User: Here is the target, a BON domain-containing protein from Halomonadaceae: MLKSYFSLALLGLVLATSGCASFSGSSQPNSGVRTESAAAQDSTIRSTIFQTLGSRDARFNDAHVNVDAWNGYVLLSGQVPSQELKDKAEQIARNTANVRKVHNALSVAANTSTTQRLRDSWLTTRITTNFVTSNTIDSDRVNVVTENNVVYLMGILHDYEVQNVVNTAAQVGGVQKVVKVFEYTQ
And here is the starting design, a 68-residue minibinder: EEFDLDSLSEEEREELLEEFEEFQRRLLARLRARRRRRRRRGSPSSAEIQREIEREFARFLRDFFRRR

The predicted pose of the binder on its target:
Amino acid sequence: MLKSYFSLALLGLVLATSGCASFSGSSQPNSGVRTESAAAQDSTIRSTIFQTLGSRDARFNDAHVNVDAWNGYVLLSGQVPSQELKDKAEQIARNTANVRKVHNALSVAANTSTTQRLRDSWLTTRITTNFVTSNTIDSDRVNVVTENNVVYLMGILHDYEVQNVVNTAAQVGGVQKVVKVFEYTQ
Amino acid sequence: EEFDLDSLSEEEREELLEEFEEFQRRLLARLRARRRRRRRRGSPSSAEIQREIEREFARFLRDFFRRR
Repeated sequence: MLKSYFSLALLGLVLATSGCASFSGSSQPNSGVRTESAAAQDSTIRSTIFQTLGSRDARFNDAHVNVDAWNGYVLLSGQVPSQELKDKAEQIARNTANVRKVHNALSVAANTSTTQRLRDSWLTTRITTNFVTSNTIDSDRVNVVTENNVVYLMGILHDYEVQNVVNTAAQVGGVQKVVKVFEYTQ
Repeated sequence: EEFDLDSLSEEEREELLEEFEEFQRRLLARLRARRRRRRRRGSPSSAEIQREIEREFARFLRDFFRRR
């Protein structure tokens, strides 16, 4: 049960984060580009949180919970049946090693349909395409997550970059709302 | 061209999502590779690229529905 949800969320995040960013400890540490070691740590964070959810409370096995991690920032999205489970998921994420911050975007609602999940995945593809092909956006610094037509933008950005990134995502047909999950460098 | 996702069983919809994941991975990898190469000609516009990936998505769906 948890394996289906976990595979989709993990593969989507991996694809979005596997840009051509090269790591060097001697480069600009606050450039916002995600290093290979940060990506490996993010993968561990995601898998640890997802496994802990299922082991700590069986009610998560029937919920739709996505876990995304980017430079130690965690986004929880999807649906749970109660506020209790929403709060528990956040507590589990916050208590996981190397987590820097948690953005809890879980809805207390019925799970989205498989058809809606395809729509969300296609929406992510279209937005990410615009970022990758843009002359003004560094797609290696932005991670795109879509849930129920809501777009979550994760990354480390300068203040002057934010409006362009948000507008680029918002112009894609089917986007209901854009939520900024950014860490700002200036 | 029209694809009725509601006509699929839940198992077929789950299979579609799994196959879409592979489609997405290959598509985005190709776009990233294209971006990294030095350009000797003008690049297609954002709208042209969106139309290109829409056609590829339609082909992906067509191939899936033909196999069921």
Where do they meet?

Model: The site is a largely helical stretch of the target, from Thr114 to Asp140. The binder's first helix runs along it, with Leu16, Leu17 and Phe20 around target Leu118, and Leu28, Leu31 and Arg32 against target Thr128, Thr129 and Val132. The second helix covers target Trp122, Arg126, Asn130 and Thr133. All structures and binding outcomes here are computed, not measured.

User: Binder Gln24 hydrogen-bonds to target Thr125, which it also rests against, and to the backbone of Ser121. Can I order Q24K without worrying about losing binding?

Model: Yes, binding is predicted to improve, and Q24K becomes the incumbent. Lys24 hydrogen-bonds to Ser121 and still lies against Thr125. The pose shifts, and binder Glu21 also bonds to Ser121. Lysine's long chain and charged tip plausibly suit this hydroxyl-bearing patch.

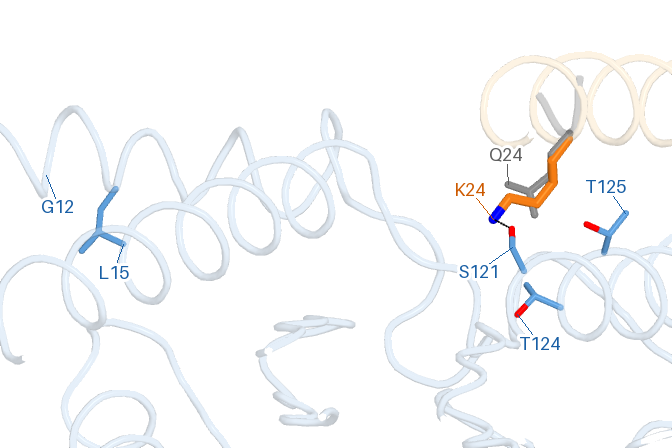
Q24K near target Ser121, Thr124 and Thr125, with the old side chain gray, the new one orange and target residues blue. In every panel, a dashed line is a polar contact in that particular model; the text counts only contacts that most of the models share.

User: Binder Arg13 leans on target Thr114. If R13Q went in, would the complex be more or less stable?

Model: About equally stable in the model, so the incumbent stays. In a shifted pose, Gln13 keeps that contact and hydrogen-bonds to target Thr115. Arginine's charge seems dispensable here.

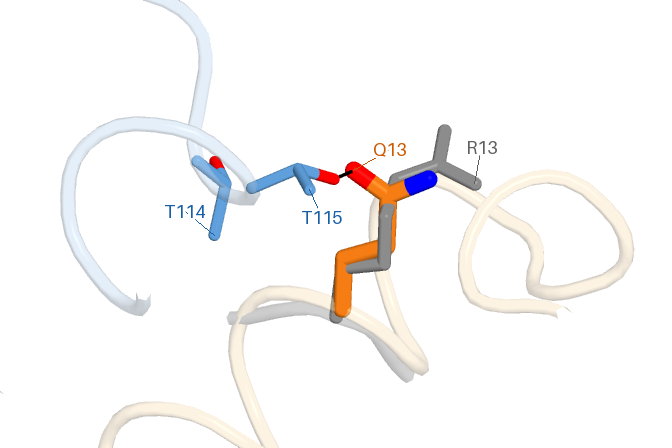
R13Q beside target Thr114 and Thr115.

User: Binder Gln50 hydrogen-bonds to target Asn130 and the backbone of Arg126. Is R13Q/Q50L, which also replaces the arginine on Thr114, a stronger binder than the incumbent?

Model: No, it is predicted to be equivalent and is not kept. Gln13 sits on Thr114, Leu50 trades the hydrogen bonds for packing against Arg126, and binder Arg35 gains a salt bridge to target Asp140. Gains and losses may cancel.

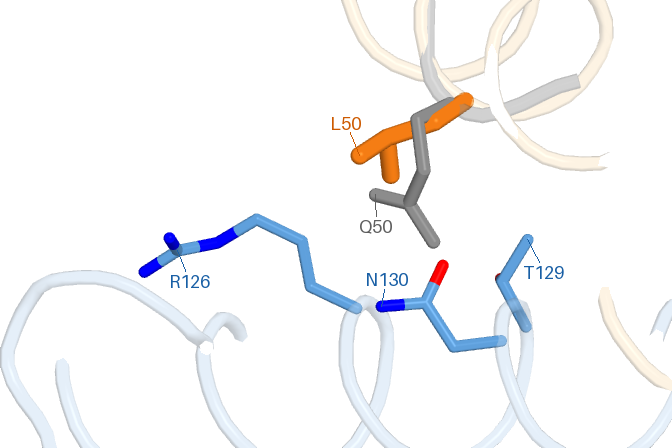
Q50L among target Arg126, Thr129 and Asn130, with the old binder overlaid on the new pose.

User: Binder Ile53 nestles against target Trp122, Arg126 and Thr129, and Glu54 also contacts Trp122. Assess whether I53W/E54R is likely to gain or lose affinity.

Model: It is likely to lose affinity, by the prediction, and is dropped. Trp53 keeps the same neighbors, but Arg54 finds no lasting partner. The pose moves, and binder Phe20 leaves target Leu118, although binder Arg36 pairs with target Asp140. Tryptophan's bulk or the charge reversal could be responsible.

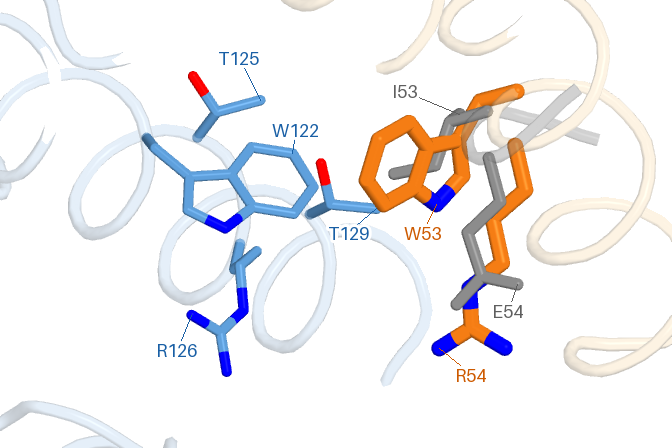
I53W/E54R near target Trp122, Thr125, Arg126 and Thr129.

User: Binder Glu14 grazes target Thr114, and Leu16 sits against Leu118. Can I order E14R/L16N without risking binding?

Model: No, predicted binding drops sharply, so the incumbent stands. Arg14 has no persistent contact, and Asn16 only brushes Leu118. Polar asparagine is a poor partner for leucine and a weak helix former, which may explain it, but the charge reversal at 14 could also contribute.

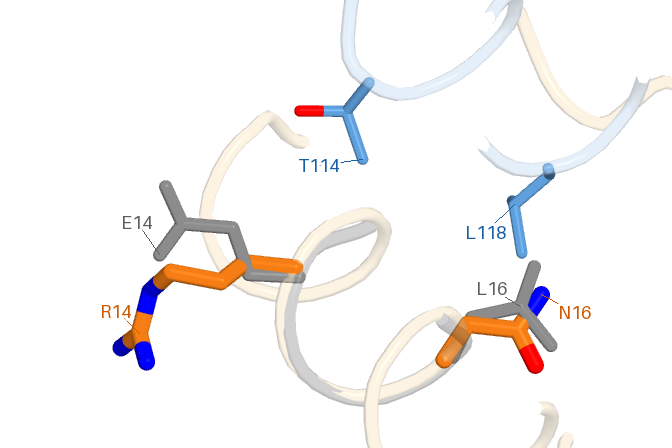
E14R/L16N near target Thr114 and Leu118.

User: Binder Leu31 rests on target Thr129. Would L31K make the complex more or less stable?

Model: Less stable, the model says, so Leu31 stays. Lys31 still reaches Thr129, in a shifted pose. The likely cost is placing a charge by the methyl groups of target Thr129 and Val132, where leucine fits naturally.

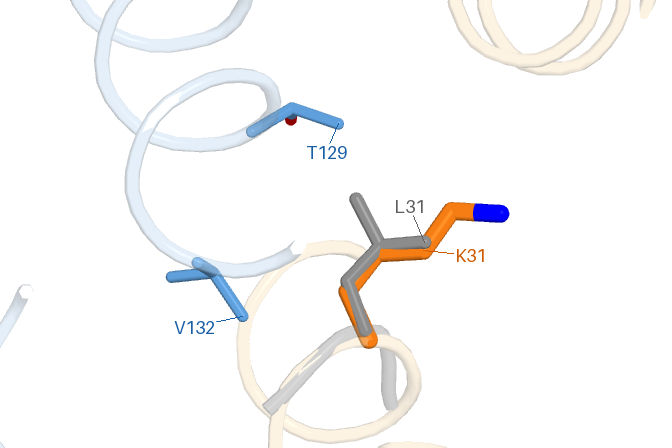
L31K beside target Thr129 and Val132.

User: Back to binder Gln50, with its hydrogen bonds to target Asn130 and the Arg126 backbone. Is Q50L alone stronger than the incumbent?

Model: No, the predictions are equivalent, and Gln50 is retained. Leu50 again lies against Arg126 without those bonds. Nonpolar contact with arginine's long stem apparently serves about as well.

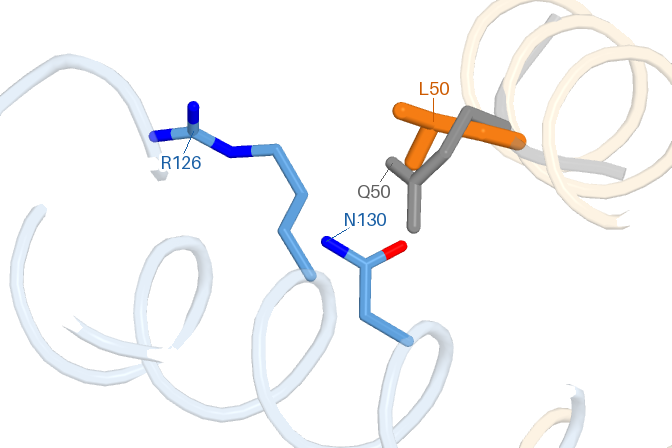
Q50L beside target Arg126 and Asn130.

User: Binder Arg34 has no consistent contact with the target. Is R34M likely to gain or lose affinity?

Model: Likely neither; predicted affinity holds, and the incumbent is unchanged. Met34 does not engage the target either, so the side chain here probably matters little.

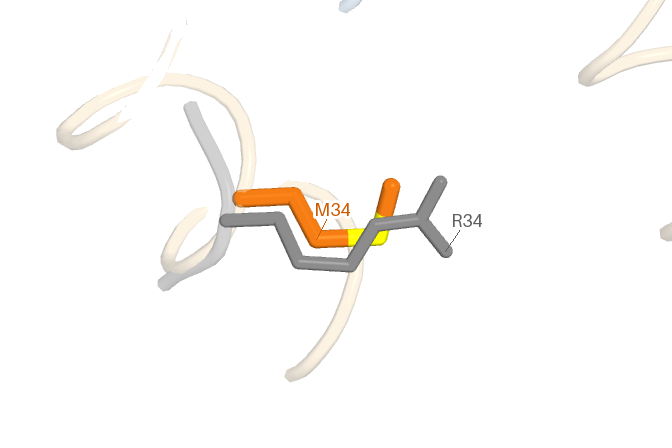
R34M, with no target residue near enough to draw.

User: Binder Leu16 contacts target Leu118. Can I safely order L16I?

Model: Yes, binding should hold steady in the model, though the mutation is not adopted. Ile16 only skims Thr114 and Leu118, and the hydrogen bonds from binder Glu10 to Thr114 and Lys24 to Ser121 disappear. Since looser contact is tolerated, the E14R/L16N loss probably involves polarity, helix stability or the mutation at 14.

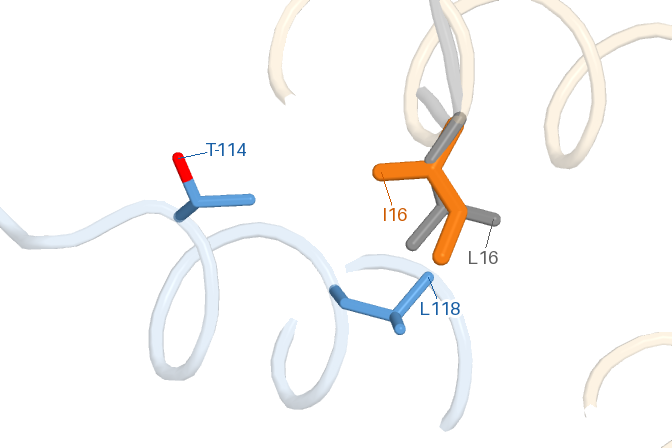
L16I near target Thr114 and Leu118.

User: Binder Leu17 fits against target Thr114, Arg117 and Leu118. With L17F, is the complex more or less stable?

Model: About equally stable, as computed, so Leu17 remains. Phe17 holds on to Arg117 and Leu118 but loses Thr114. There seems to be room for a ring, without any reward for it.

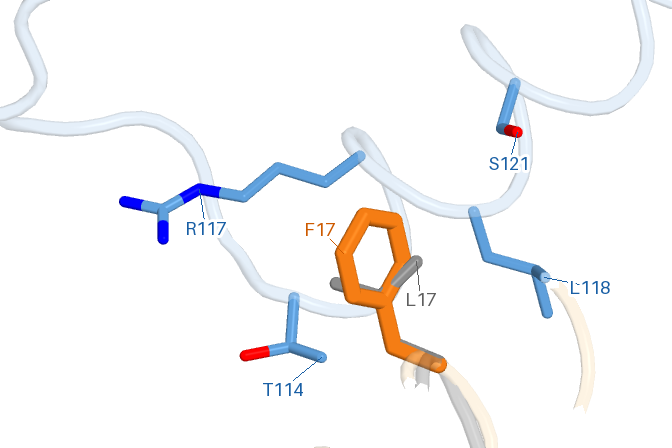
L17F among target Thr114, Arg117, Leu118 and Ser121.

User: Take binder Arg13 again, lying on target Thr114. Is R13K stronger than the incumbent?

Model: No, it is modelled as equivalent and set aside. Lys13 makes the same contact. Arginine, glutamine and lysine all fare alike, suggesting that the stem of the side chain matters more than its tip.

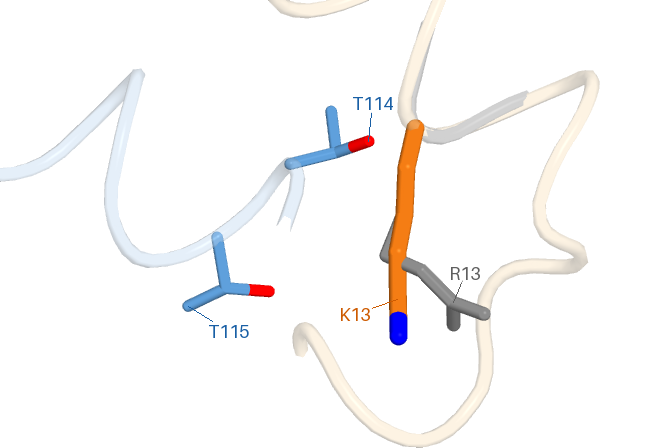
R13K beside target Thr114 and Thr115.

User: Binder Glu14 and Leu27 make only glancing contact, with target Thr114 and Thr125 respectively. Assess whether E14D/L27F gains or loses affinity.

Model: It is predicted to lose affinity and is discarded. Asp14 hydrogen-bonds to Thr114 while binder Glu10 lets go of it, and Phe27 just brushes Thr129. As the pose shifts, binder Leu31 gains target Val132 and Thr133, and Ile53 swaps Thr129 for Thr125. These contacts do not explain the loss, and neither mutation can be singled out.

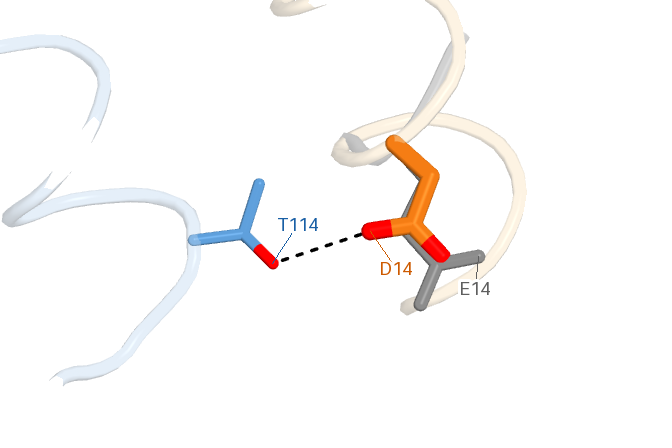
E14D beside target Thr114.

User: Binder Glu10 hydrogen-bonds to target Thr114. Can I order E10Y without losing binding?

Model: Yes, binding is expected to hold steady, which leaves the incumbent in place. Tyr10 makes no lasting contact. The binder resettles, with Phe57 gaining target Leu118 as Leu16 loses it. The hydrogen bond, at the edge of the site, appears expendable.

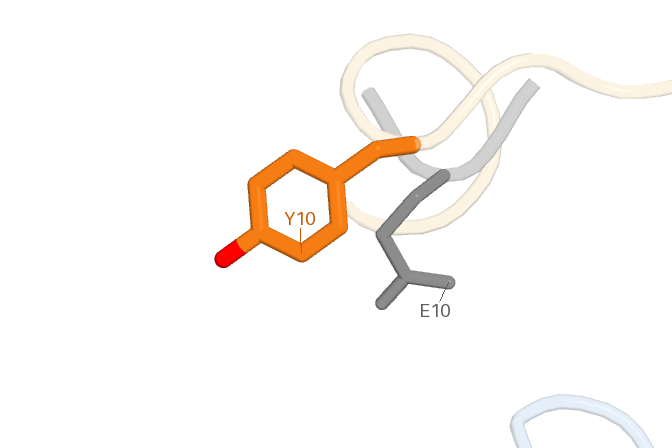
E10Y, with no target residue close enough to show.

User: Binder Lys24 bonds to target Ser121 and lies along Thr125. Would K24P leave the complex more or less stable?

Model: Far less stable in the prediction, so Lys24 stays. Pro24 still meets Thr125, but the pose shifts and Ser121 loses its bonds to both this position and binder Glu21. Proline also lacks a backbone NH and probably distorts the helix that carries much of the interface.

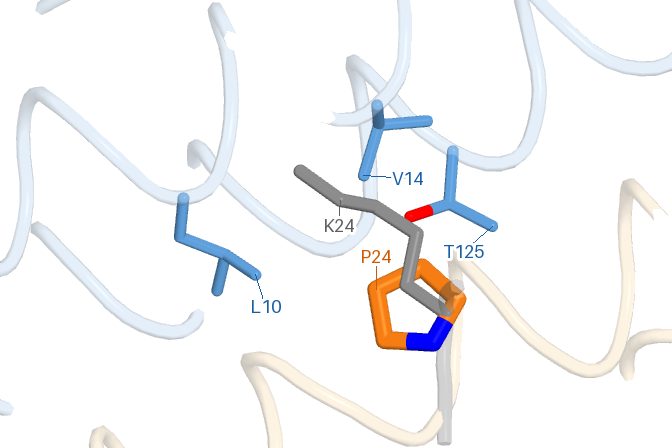
K24P with target Thr125, Leu10 and Val14.

User: Binder Arg35 contacts target Val132 and hydrogen-bonds to the Ser134 backbone, while Ile49 rests on Thr133. Is R35M/I49A stronger than the incumbent?

Model: Yes, it is predicted to be stronger, and both mutations join Q24K in the new incumbent. Met35 covers Val132 and Thr133, while Ala49 only grazes Thr129 and Thr133. The pose shifts, and binder Leu31 also reaches Val132 and Thr133. Methionine may suit this fairly nonpolar patch, and alanine may make room, but their contributions cannot be separated.

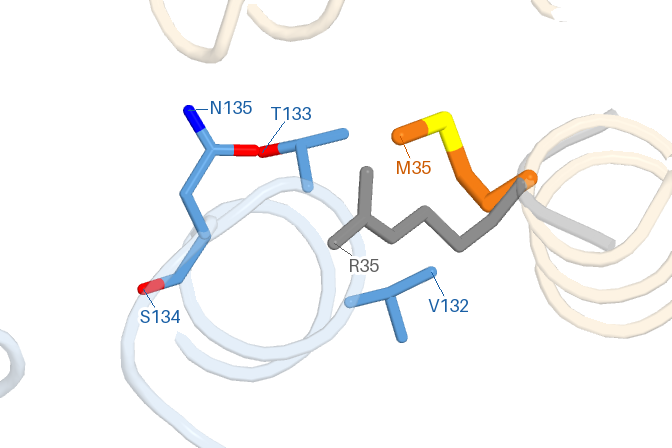
R35M near target Val132, Thr133, Ser134 and Asn135.

User: In this incumbent, binder Leu17 still contacts target Thr114, Arg117 and Leu118. Is L17F now likely to gain or lose affinity?

Model: Likely neither; computed affinity holds, and Leu17 is kept. The pose moves, and Phe17 again contacts Arg117 and Leu118 without Thr114. Either large hydrophobic residue seems adequate.

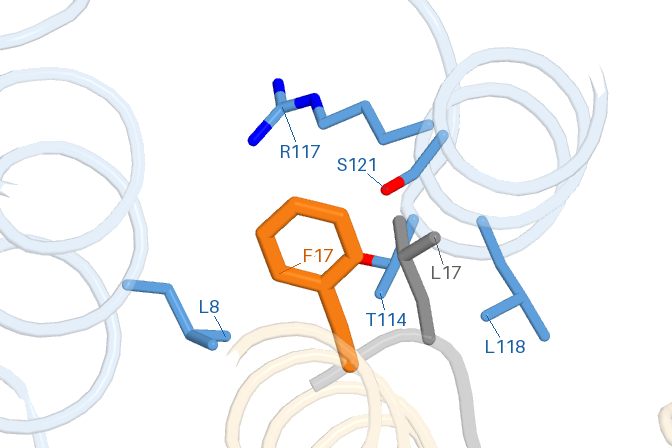
L17F among target Thr114, Arg117, Leu118 and Ser121.

User: Binder Ile53 now sits against target Trp122, Thr125, Arg126 and Thr129. Can I order I53G without worrying about binding?

Model: Yes, predicted binding holds steady, so the incumbent is unchanged. Gly53 hardly reaches Trp122, and binder Glu54 loses that residue, while Gln50 picks up target Thr129. That may compensate in part, but the contacts do not really explain why so much packing can go.

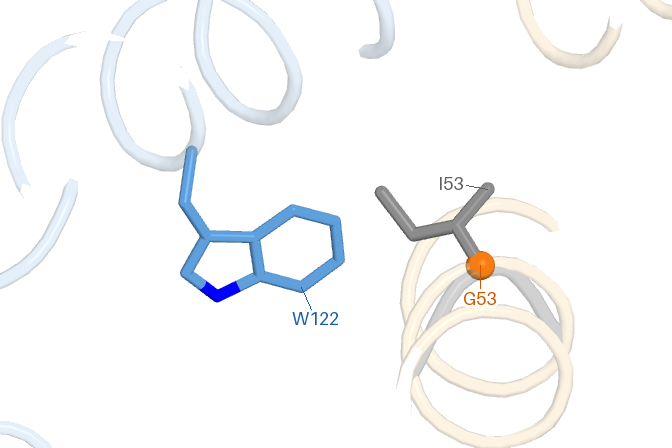
I53G near target Trp122.

User: Which design comes out best, and what does this target want from a binder?

Model: The best carries Q24K/R35M/I49A. It is predicted to bind better than the start, and its modelled interface is confident.
Its sequence is: EEFDLDSLSEEEREELLEEFEEFKRRLLARLRARMRRRRRRGSPSSAEAQREIEREFARFLRDFFRRR

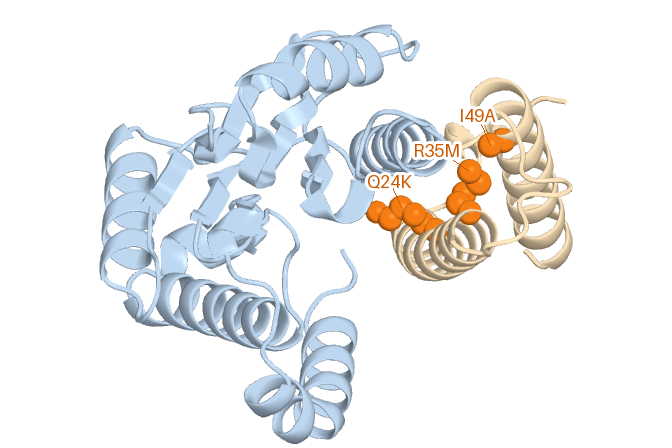
The whole final complex, with the target pale blue, the binder pale orange and side chains that differ from the start as orange spheres.

The predictions favor an unbroken first helix with a hydrophobic face against the target. Binder Leu16, Leu17 and Phe20 surround target Leu118, with isoleucine tolerated at 16 and phenylalanine at 17. Lysine is favored at 24, joining binder Glu21 at target Ser121. Farther along, the predictions favor Leu31 and Met35 over target Val132 and Thr133, with Met35 tested only alongside the small Ala49.

On the second helix, Gln50 meets target Arg126 and Asn130, and Ile53, Glu54 and Phe57 cover target Trp122. Leucine at 50 and glycine at 53 are each tolerated, as are the substitutions tried at binder positions 10, 13 and 34.

The predictions argue against proline at 24, lysine at 31, and the pairs E14R/L16N, I53W/E54R and E14D/L27F, where the blame remains unassigned. They also give little reason to chase individual hydrogen bonds or salt bridges, since variants that gain one can still hold level or fall in predicted affinity.